Researcher: The target is a resolvase/invertase-type recombinase catalytic domain-containing protein from Streptomyces: MILEPLTEQRHVTGPLVFGYLRLVRVSRARQLALTMAISDYCRRHELTLAGVYMERCSSTPYAFVGMLDALTATRSYGVVLPTPSHLGPKAIAAERRSQLTETGAHLLLIRGEQTAPPGEGAPSLAAGGTER

The starting binder is a nanobody, numbered sequentially along its chain: QLQLVESGGGLVQPGGSLRLSCEASGFTFSLYSMYWYRQAPGKQRELVAFILSTGFTYYADSVKGRFTISRDNAKNTVYLQMNSLRPEDTAIYYCVTFDELDADDPDYWGKGTPVTVSS

Modeller: Every structure and binding outcome here is a computational prediction, not a measurement.

Researcher: What is the net effect on binding when the starting nanobody takes Y32H and D104K?

Modeller: A predicted net loss, so the starting design remains the current lead. Binder Y32 rests against target R111, and D104 forms a salt bridge with target R22. The variant cannot be placed reliably, so its contacts are unknown. Lysine near R22 may be repelled, but the tyrosine change could also contribute.

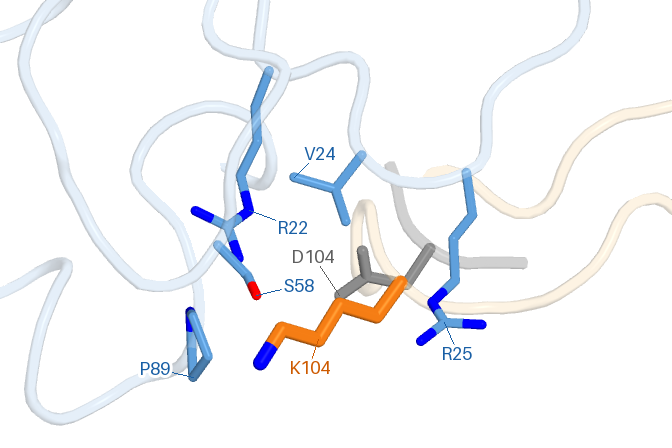
D104K is shown near target R22, V24 and R25, with the old side chain gray, the new one orange and target residues blue. Each close-up shows one of several predicted models, with close polar atoms joined by dashes; a bond that most other predictions lack is treated as absent in the text.

Researcher: Explain what E100T, D102K and P106Y do to binding.

Modeller: They are predicted to impair it. In CDR3, E100 only grazes target H86, D102 grazes target R30, T83 and S85, and P106 grazes target R30. The variant's pose is uncertain, though removing acids and adding lysine plausibly suits this arginine-rich surface poorly.

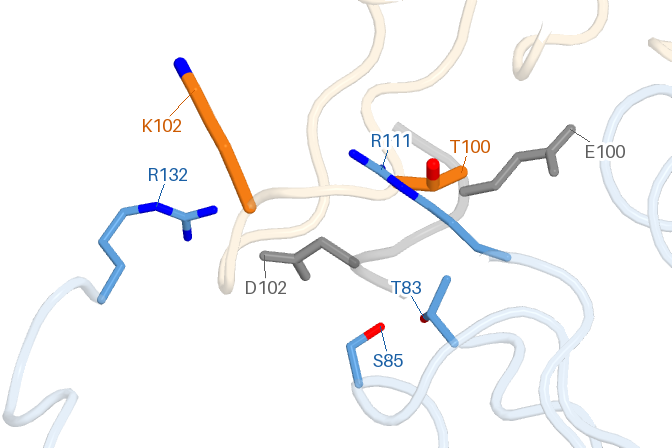
E100T and D102K are laid onto the earlier design's pose beside target T83, S85 and R111.

Researcher: What does F98N do to affinity?

Modeller: It raises predicted affinity greatly, and the variant becomes the current lead. Both side chains at this CDR3 position lie against target R30, but with asparagine, binder D99 and D102 gain backbone hydrogen bonds to that arginine. The smaller, polar residue may let the loop settle around it. That apparently outweighs losing binder L52's packing against target M36 and binder T54's hydrogen bond to target D40.

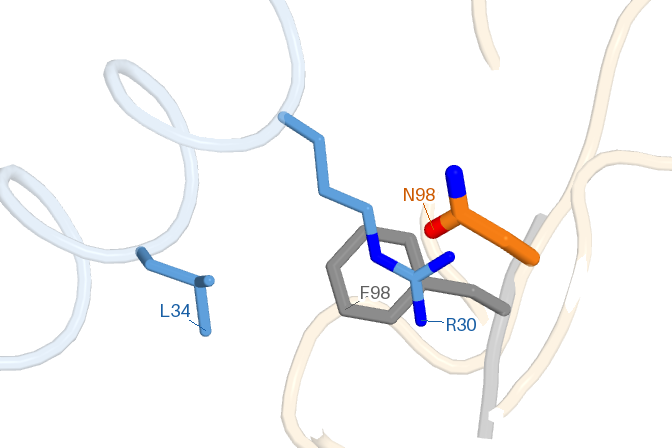
F98N is shown with target R30 and L34.

Researcher: What is the net effect of F56Y, Y58W and N98Y on the current lead?

Modeller: A large loss in predicted binding. In CDR2, F56 contacts target D40 and Y58 covers target L32 and M36, while N98 in CDR3 meets target R30. All the replacements are bigger, so crowding is possible, but there is no dependable pose to show it.

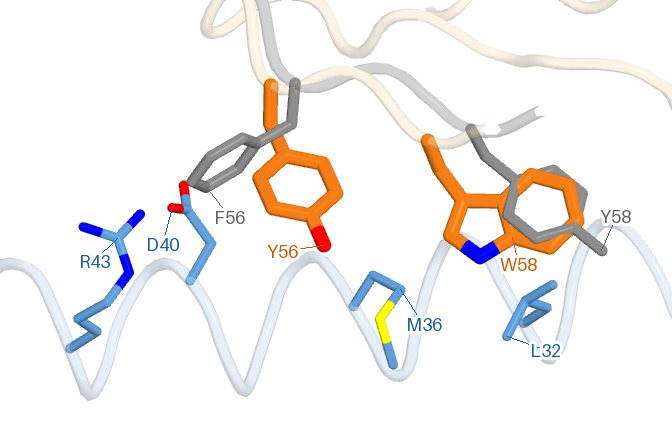
F56Y and Y58W are shown with target L32, M36, D40 and R43.

Researcher: Explain how F56D and L101A affect binding.

Modeller: They weaken it in the model. Binder D56 gains a salt bridge to target R43 but sits close to the like charge of target D40. In CDR3, A101 keeps the backbone hydrogen bonds to target T83 and H86 and the contact with P82, yet falls short of I110 and R111, which leucine reaches. Repulsion and lost packing may both count, even though binder L52 regains target M36.

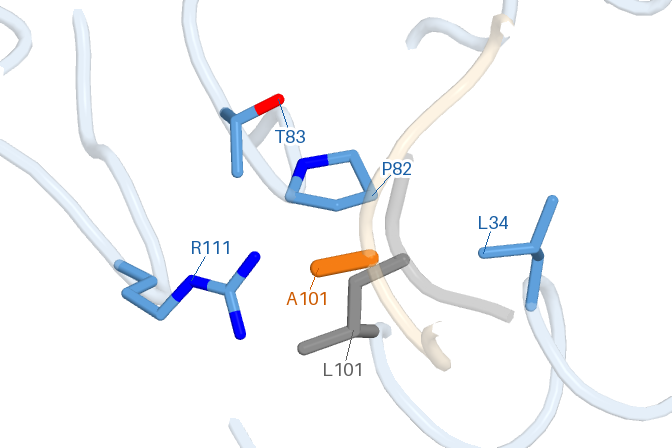
L101A is shown near target P82, T83 and R111, with the old binder laid onto the new pose.

Researcher: What do N98R, D99Y and D105V do to affinity?

Modeller: They lower predicted affinity sharply. All three original CDR3 residues engage target R30, and D99 also forms a salt bridge with target R111. No trustworthy pose emerges, so I can only infer that removing acids and adding arginine spoils the charge match.

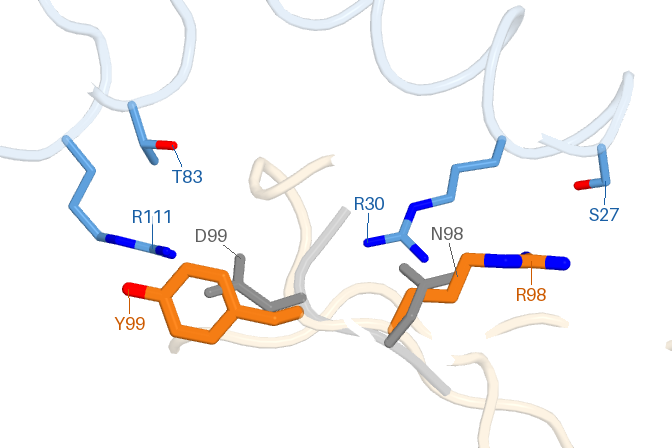
D99Y and N98R are laid onto the earlier design's pose near target R30 and R111.

Researcher: What is the net result of L31G, L101Y and P106A?

Modeller: A net loss in computed binding. Binder Y101 adds contact with target A37 and lies against T83, but loses the backbone hydrogen bond there. A106 gives up a faint contact with target R30, which also loses its backbone bond with binder D105 while gaining a hydrogen bond with N98. CDR1 position 31 skims target R111 either way. The extra packing may come at the expense of CDR3's backbone fit.

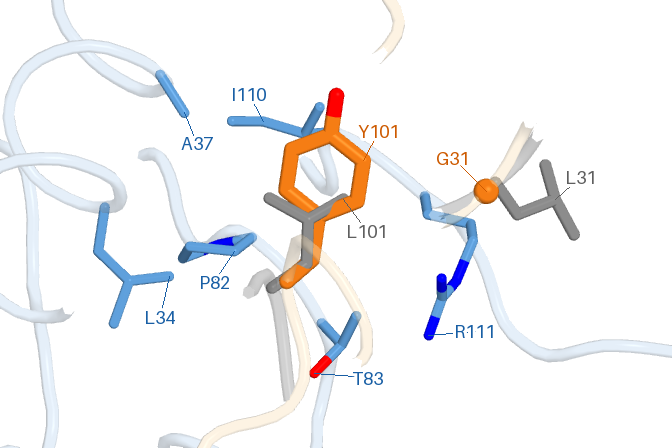
L101Y and L31G are shown with target A37, P82, T83, I110 and R111.

Researcher: Explain what L31I, Y35R and Y58R do to binding.

Modeller: They are expected to impair it. Binder Y35 sits against target A29, and Y58 against target L32 and M36, whereas the arginines make only glancing contacts. Binder F50 trades target A33 and M36 for A29, and D99 loses its backbone bond to target R30. Position 31 stays peripheral. Charged side chains seem poor substitutes for rings on this nonpolar helix face.

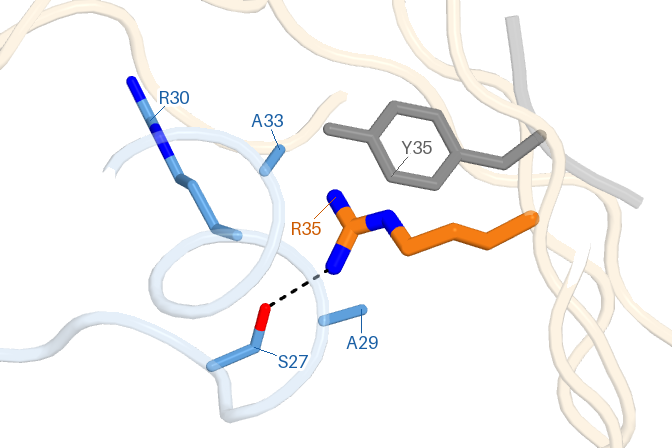
Y35R is shown with target S27, A29, R30 and A33.

Researcher: What happens to affinity with N98S, D102F and A103L?

Modeller: It falls in the prediction. Binder S98 adds a hydrogen bond to target R30, and F102 replaces a hydrogen bond to target S85 with packing. L103 reaches target V26 and L34 but gives up alanine's contacts with R22 and S85. Binder L101 loses its backbone bonds and D104 its salt bridge, although L52 and T54 recover contacts with target M36 and D40. The added bulk probably unseats this stretch of CDR3.

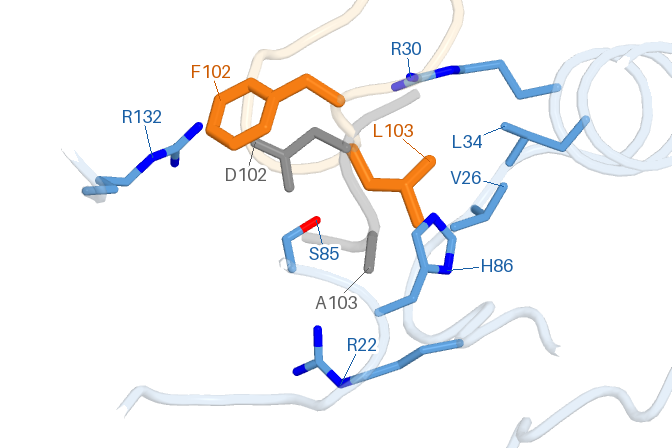
A103L and D102F are shown with target R22, V26, L34, S85 and H86.

Researcher: What is the net effect of D104N alone?

Modeller: No net effect on predicted binding, and the current lead keeps D104. The salt bridge to target R22 disappears, and asparagine merely brushes target S85. That bridge seems to contribute little, perhaps because pairing the charges barely repays the cost of taking them from water.

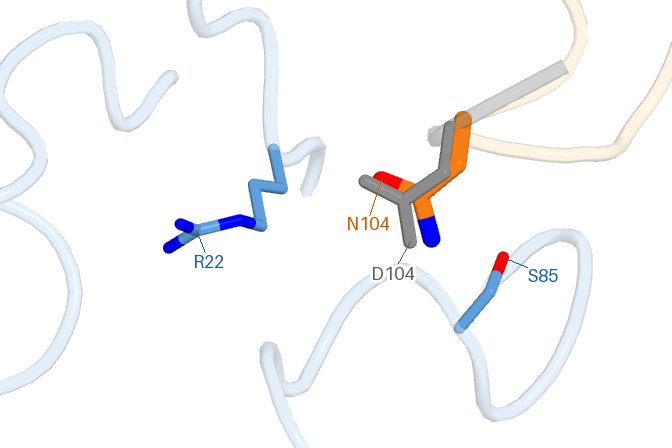
D104N is shown with target R22 and S85.

Researcher: Explain how binding responds to N98D, L101W and D102H.

Modeller: It is predicted to suffer badly. Binder D98 gains a salt bridge to target R30. W101 keeps its backbone bonds but exchanges packing against target I110 for A37 and T83, and H102 loses the hydrogen bond to target S85. Elsewhere, binder L52 leaves target A33, and D99 loses its salt bridge to target R111. The large indole may disturb that pairing, but this round cannot separate the substitutions.

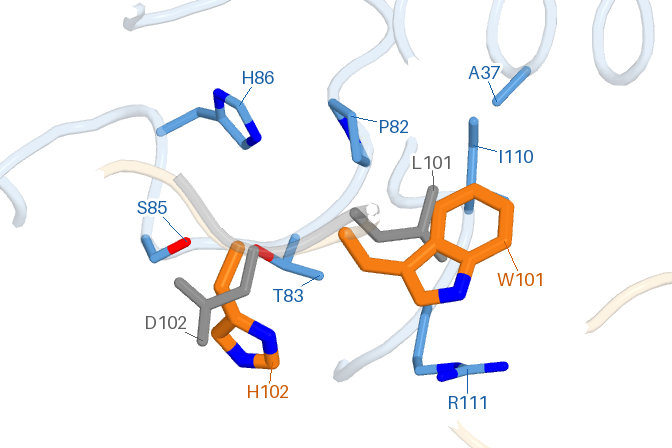
L101W and D102H are shown with target A37, P82, S85, I110 and R111.

Researcher: What do L101R and D105E do to affinity?

Modeller: They lower modelled affinity greatly, and the pose shifts. Binder R101 has a backbone bond to target S85 in place of all leucine's contacts, while E105 keeps its backbone bond to target R30. New contacts form with target R30 and R111, but binder D99 loses its salt bridge, and F50 and L52 lose helix contacts. Arginine probably fits poorly in a partly nonpolar site beside target R111.

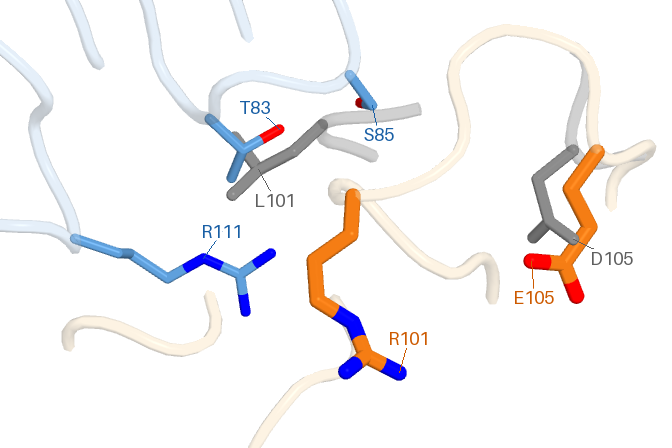
L101R and D105E are shown near target T83, S85 and R111, with the old binder laid onto the new pose.

Researcher: What is the net effect of L31G and E100L?

Modeller: A large predicted gain in binding, and both enter the current lead. Where binder E100 hardly reaches target L34, leucine nestles against A33 and L34 and adds a backbone hydrogen bond to R30. G31 has no lasting contact, and binder D102 loses its hydrogen bond to target S85. Covering the nonpolar helix surface is the likeliest benefit, though E100L is not tested alone.

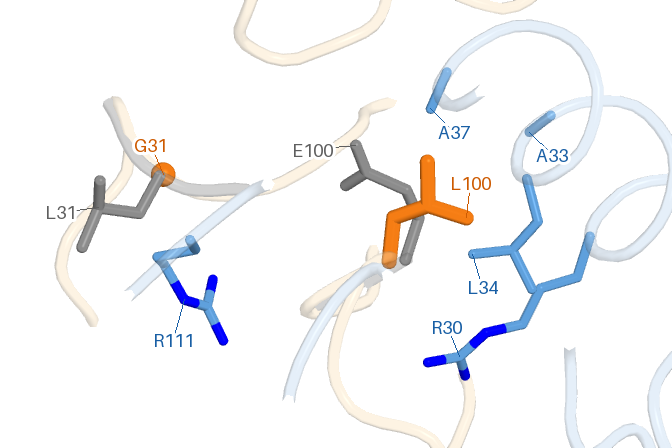
E100L and L31G are shown with target R30, A33, L34 and R111.

Researcher: Explain what Y35I does to binding.

Modeller: It severely impairs predicted binding. This CDR1 tyrosine leans on target A33, whereas isoleucine makes no stable contact, and binder L100 loses its backbone bond to target R30. Hydrophobicity alone seems insufficient here: the ring's reach may both fill the interface and support CDR3.

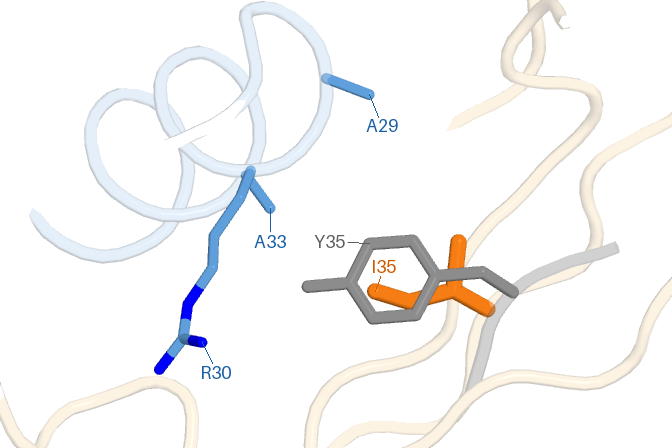
Y35I is shown with target A29, R30 and A33.

Researcher: What do G31L, S33A and F56S do to affinity?

Modeller: They raise predicted affinity, and this variant becomes the current lead. Binder S56 replaces phenylalanine's packing against target M36 and D40 with a hydrogen bond to D40, and a small hydroxyl plausibly suits that acid better. CDR1 positions 31 and 33 have no persistent target contact before or after, so contacts cannot explain any share they have in the gain.

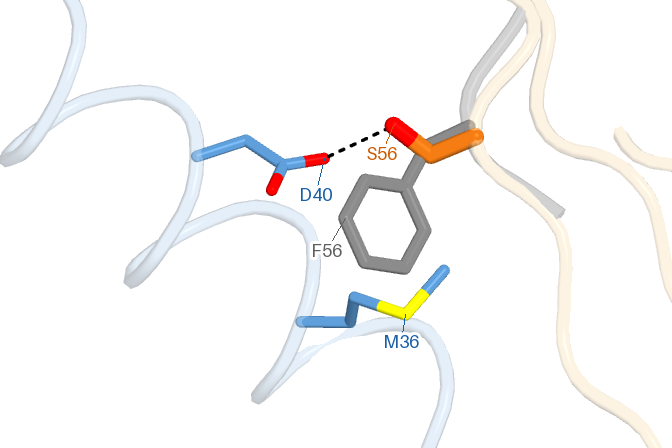
F56S is shown with target M36 and D40.

Researcher: What is the net result of S30T and D99Y?

Modeller: A large loss in computed binding. Binder position 30, in CDR1, makes no steady contact in either form. Y99 retains the backbone bond to target R30 but cannot form the salt bridge to target R111. That loss is the likely cause, and binder D102's recovered hydrogen bond to target S85 does not compensate.

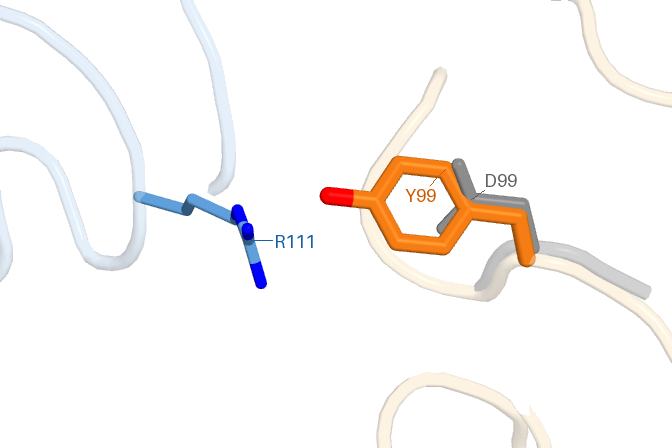
D99Y is shown with target R111.

Researcher: Explain what Y35A, S53G and S56T do to binding.

Modeller: They are predicted to weaken it greatly. Binder A35 loses tyrosine's contacts with target A29 and A33, and L100 again loses its backbone bond to target R30, although D102 regains its bond to target S85. In CDR2, T56 still bonds to target D40, and position 53 stays off the interface. The resemblance to Y35I points to the missing ring.

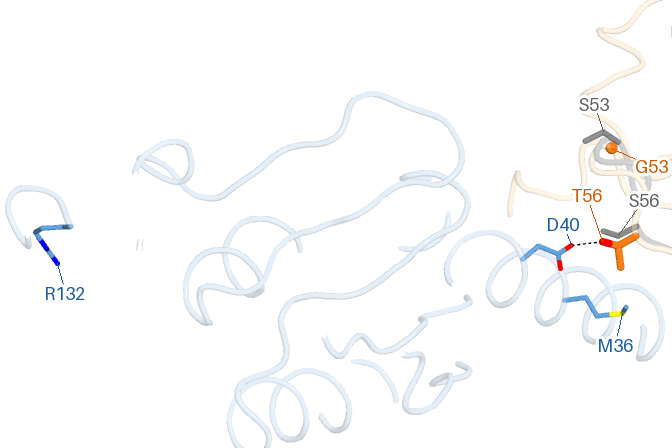
S56T and S53G are shown with target M36 and D40.

Researcher: Which design ranks highest overall?

Modeller: The current lead, with S33A, F56S, F98N and E100L, and with leucine back at 31. It is predicted to bind far better than the start, with a confidently modelled interface: QLQLVESGGGLVQPGGSLRLSCEASGFTFSLYAMYWYRQAPGKQRELVAFILSTGSTYYADSVKGRFTISRDNAKNTVYLQMNSLRPEDTAIYYCVTNDLLDADDPDYWGKGTPVTVSS

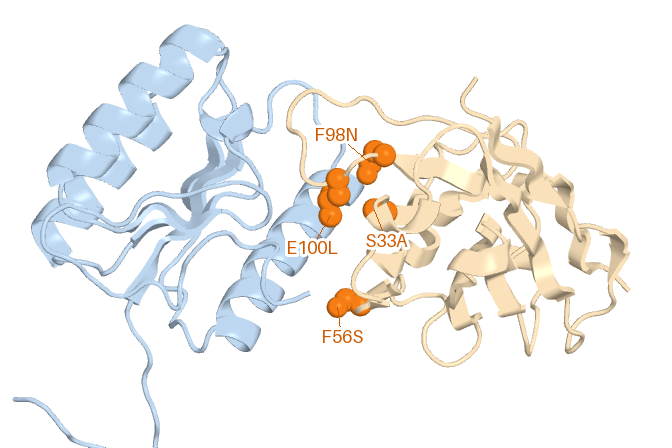
The whole final complex is shown with the target pale blue, the binder pale orange and the side chains that differ from the start as orange spheres.

Researcher: What does this target want from a binder?

Modeller: The predictions favor nonpolar cover for the target helix at A29, L32, A33, L34 and M36. Binder Y35 has the clearest support, and leucine at 100 appears valuable, alongside L47, F50, L52 and Y58. Near target D40, a small hydrogen-bond donor at binder 56 looks suitable.

In CDR3, they favor asparagine over phenylalanine at 98, in a loop that surrounds target R30 with backbone hydrogen bonds and a salt bridge from D107. They also favor aspartate at 99 for target R111, leucine at 101 for target P82, I110 and R111, and a small residue at 103 beside target S85 and H86. The acid at binder 104 can be neutralized with little predicted change.

The predictions argue against shrinking binder Y35. Less certainly, because the substitutions come in combinations, they argue against positive charge facing the helix or the target's arginines, an acid at binder 56, and extra bulk at binder 101 to 103.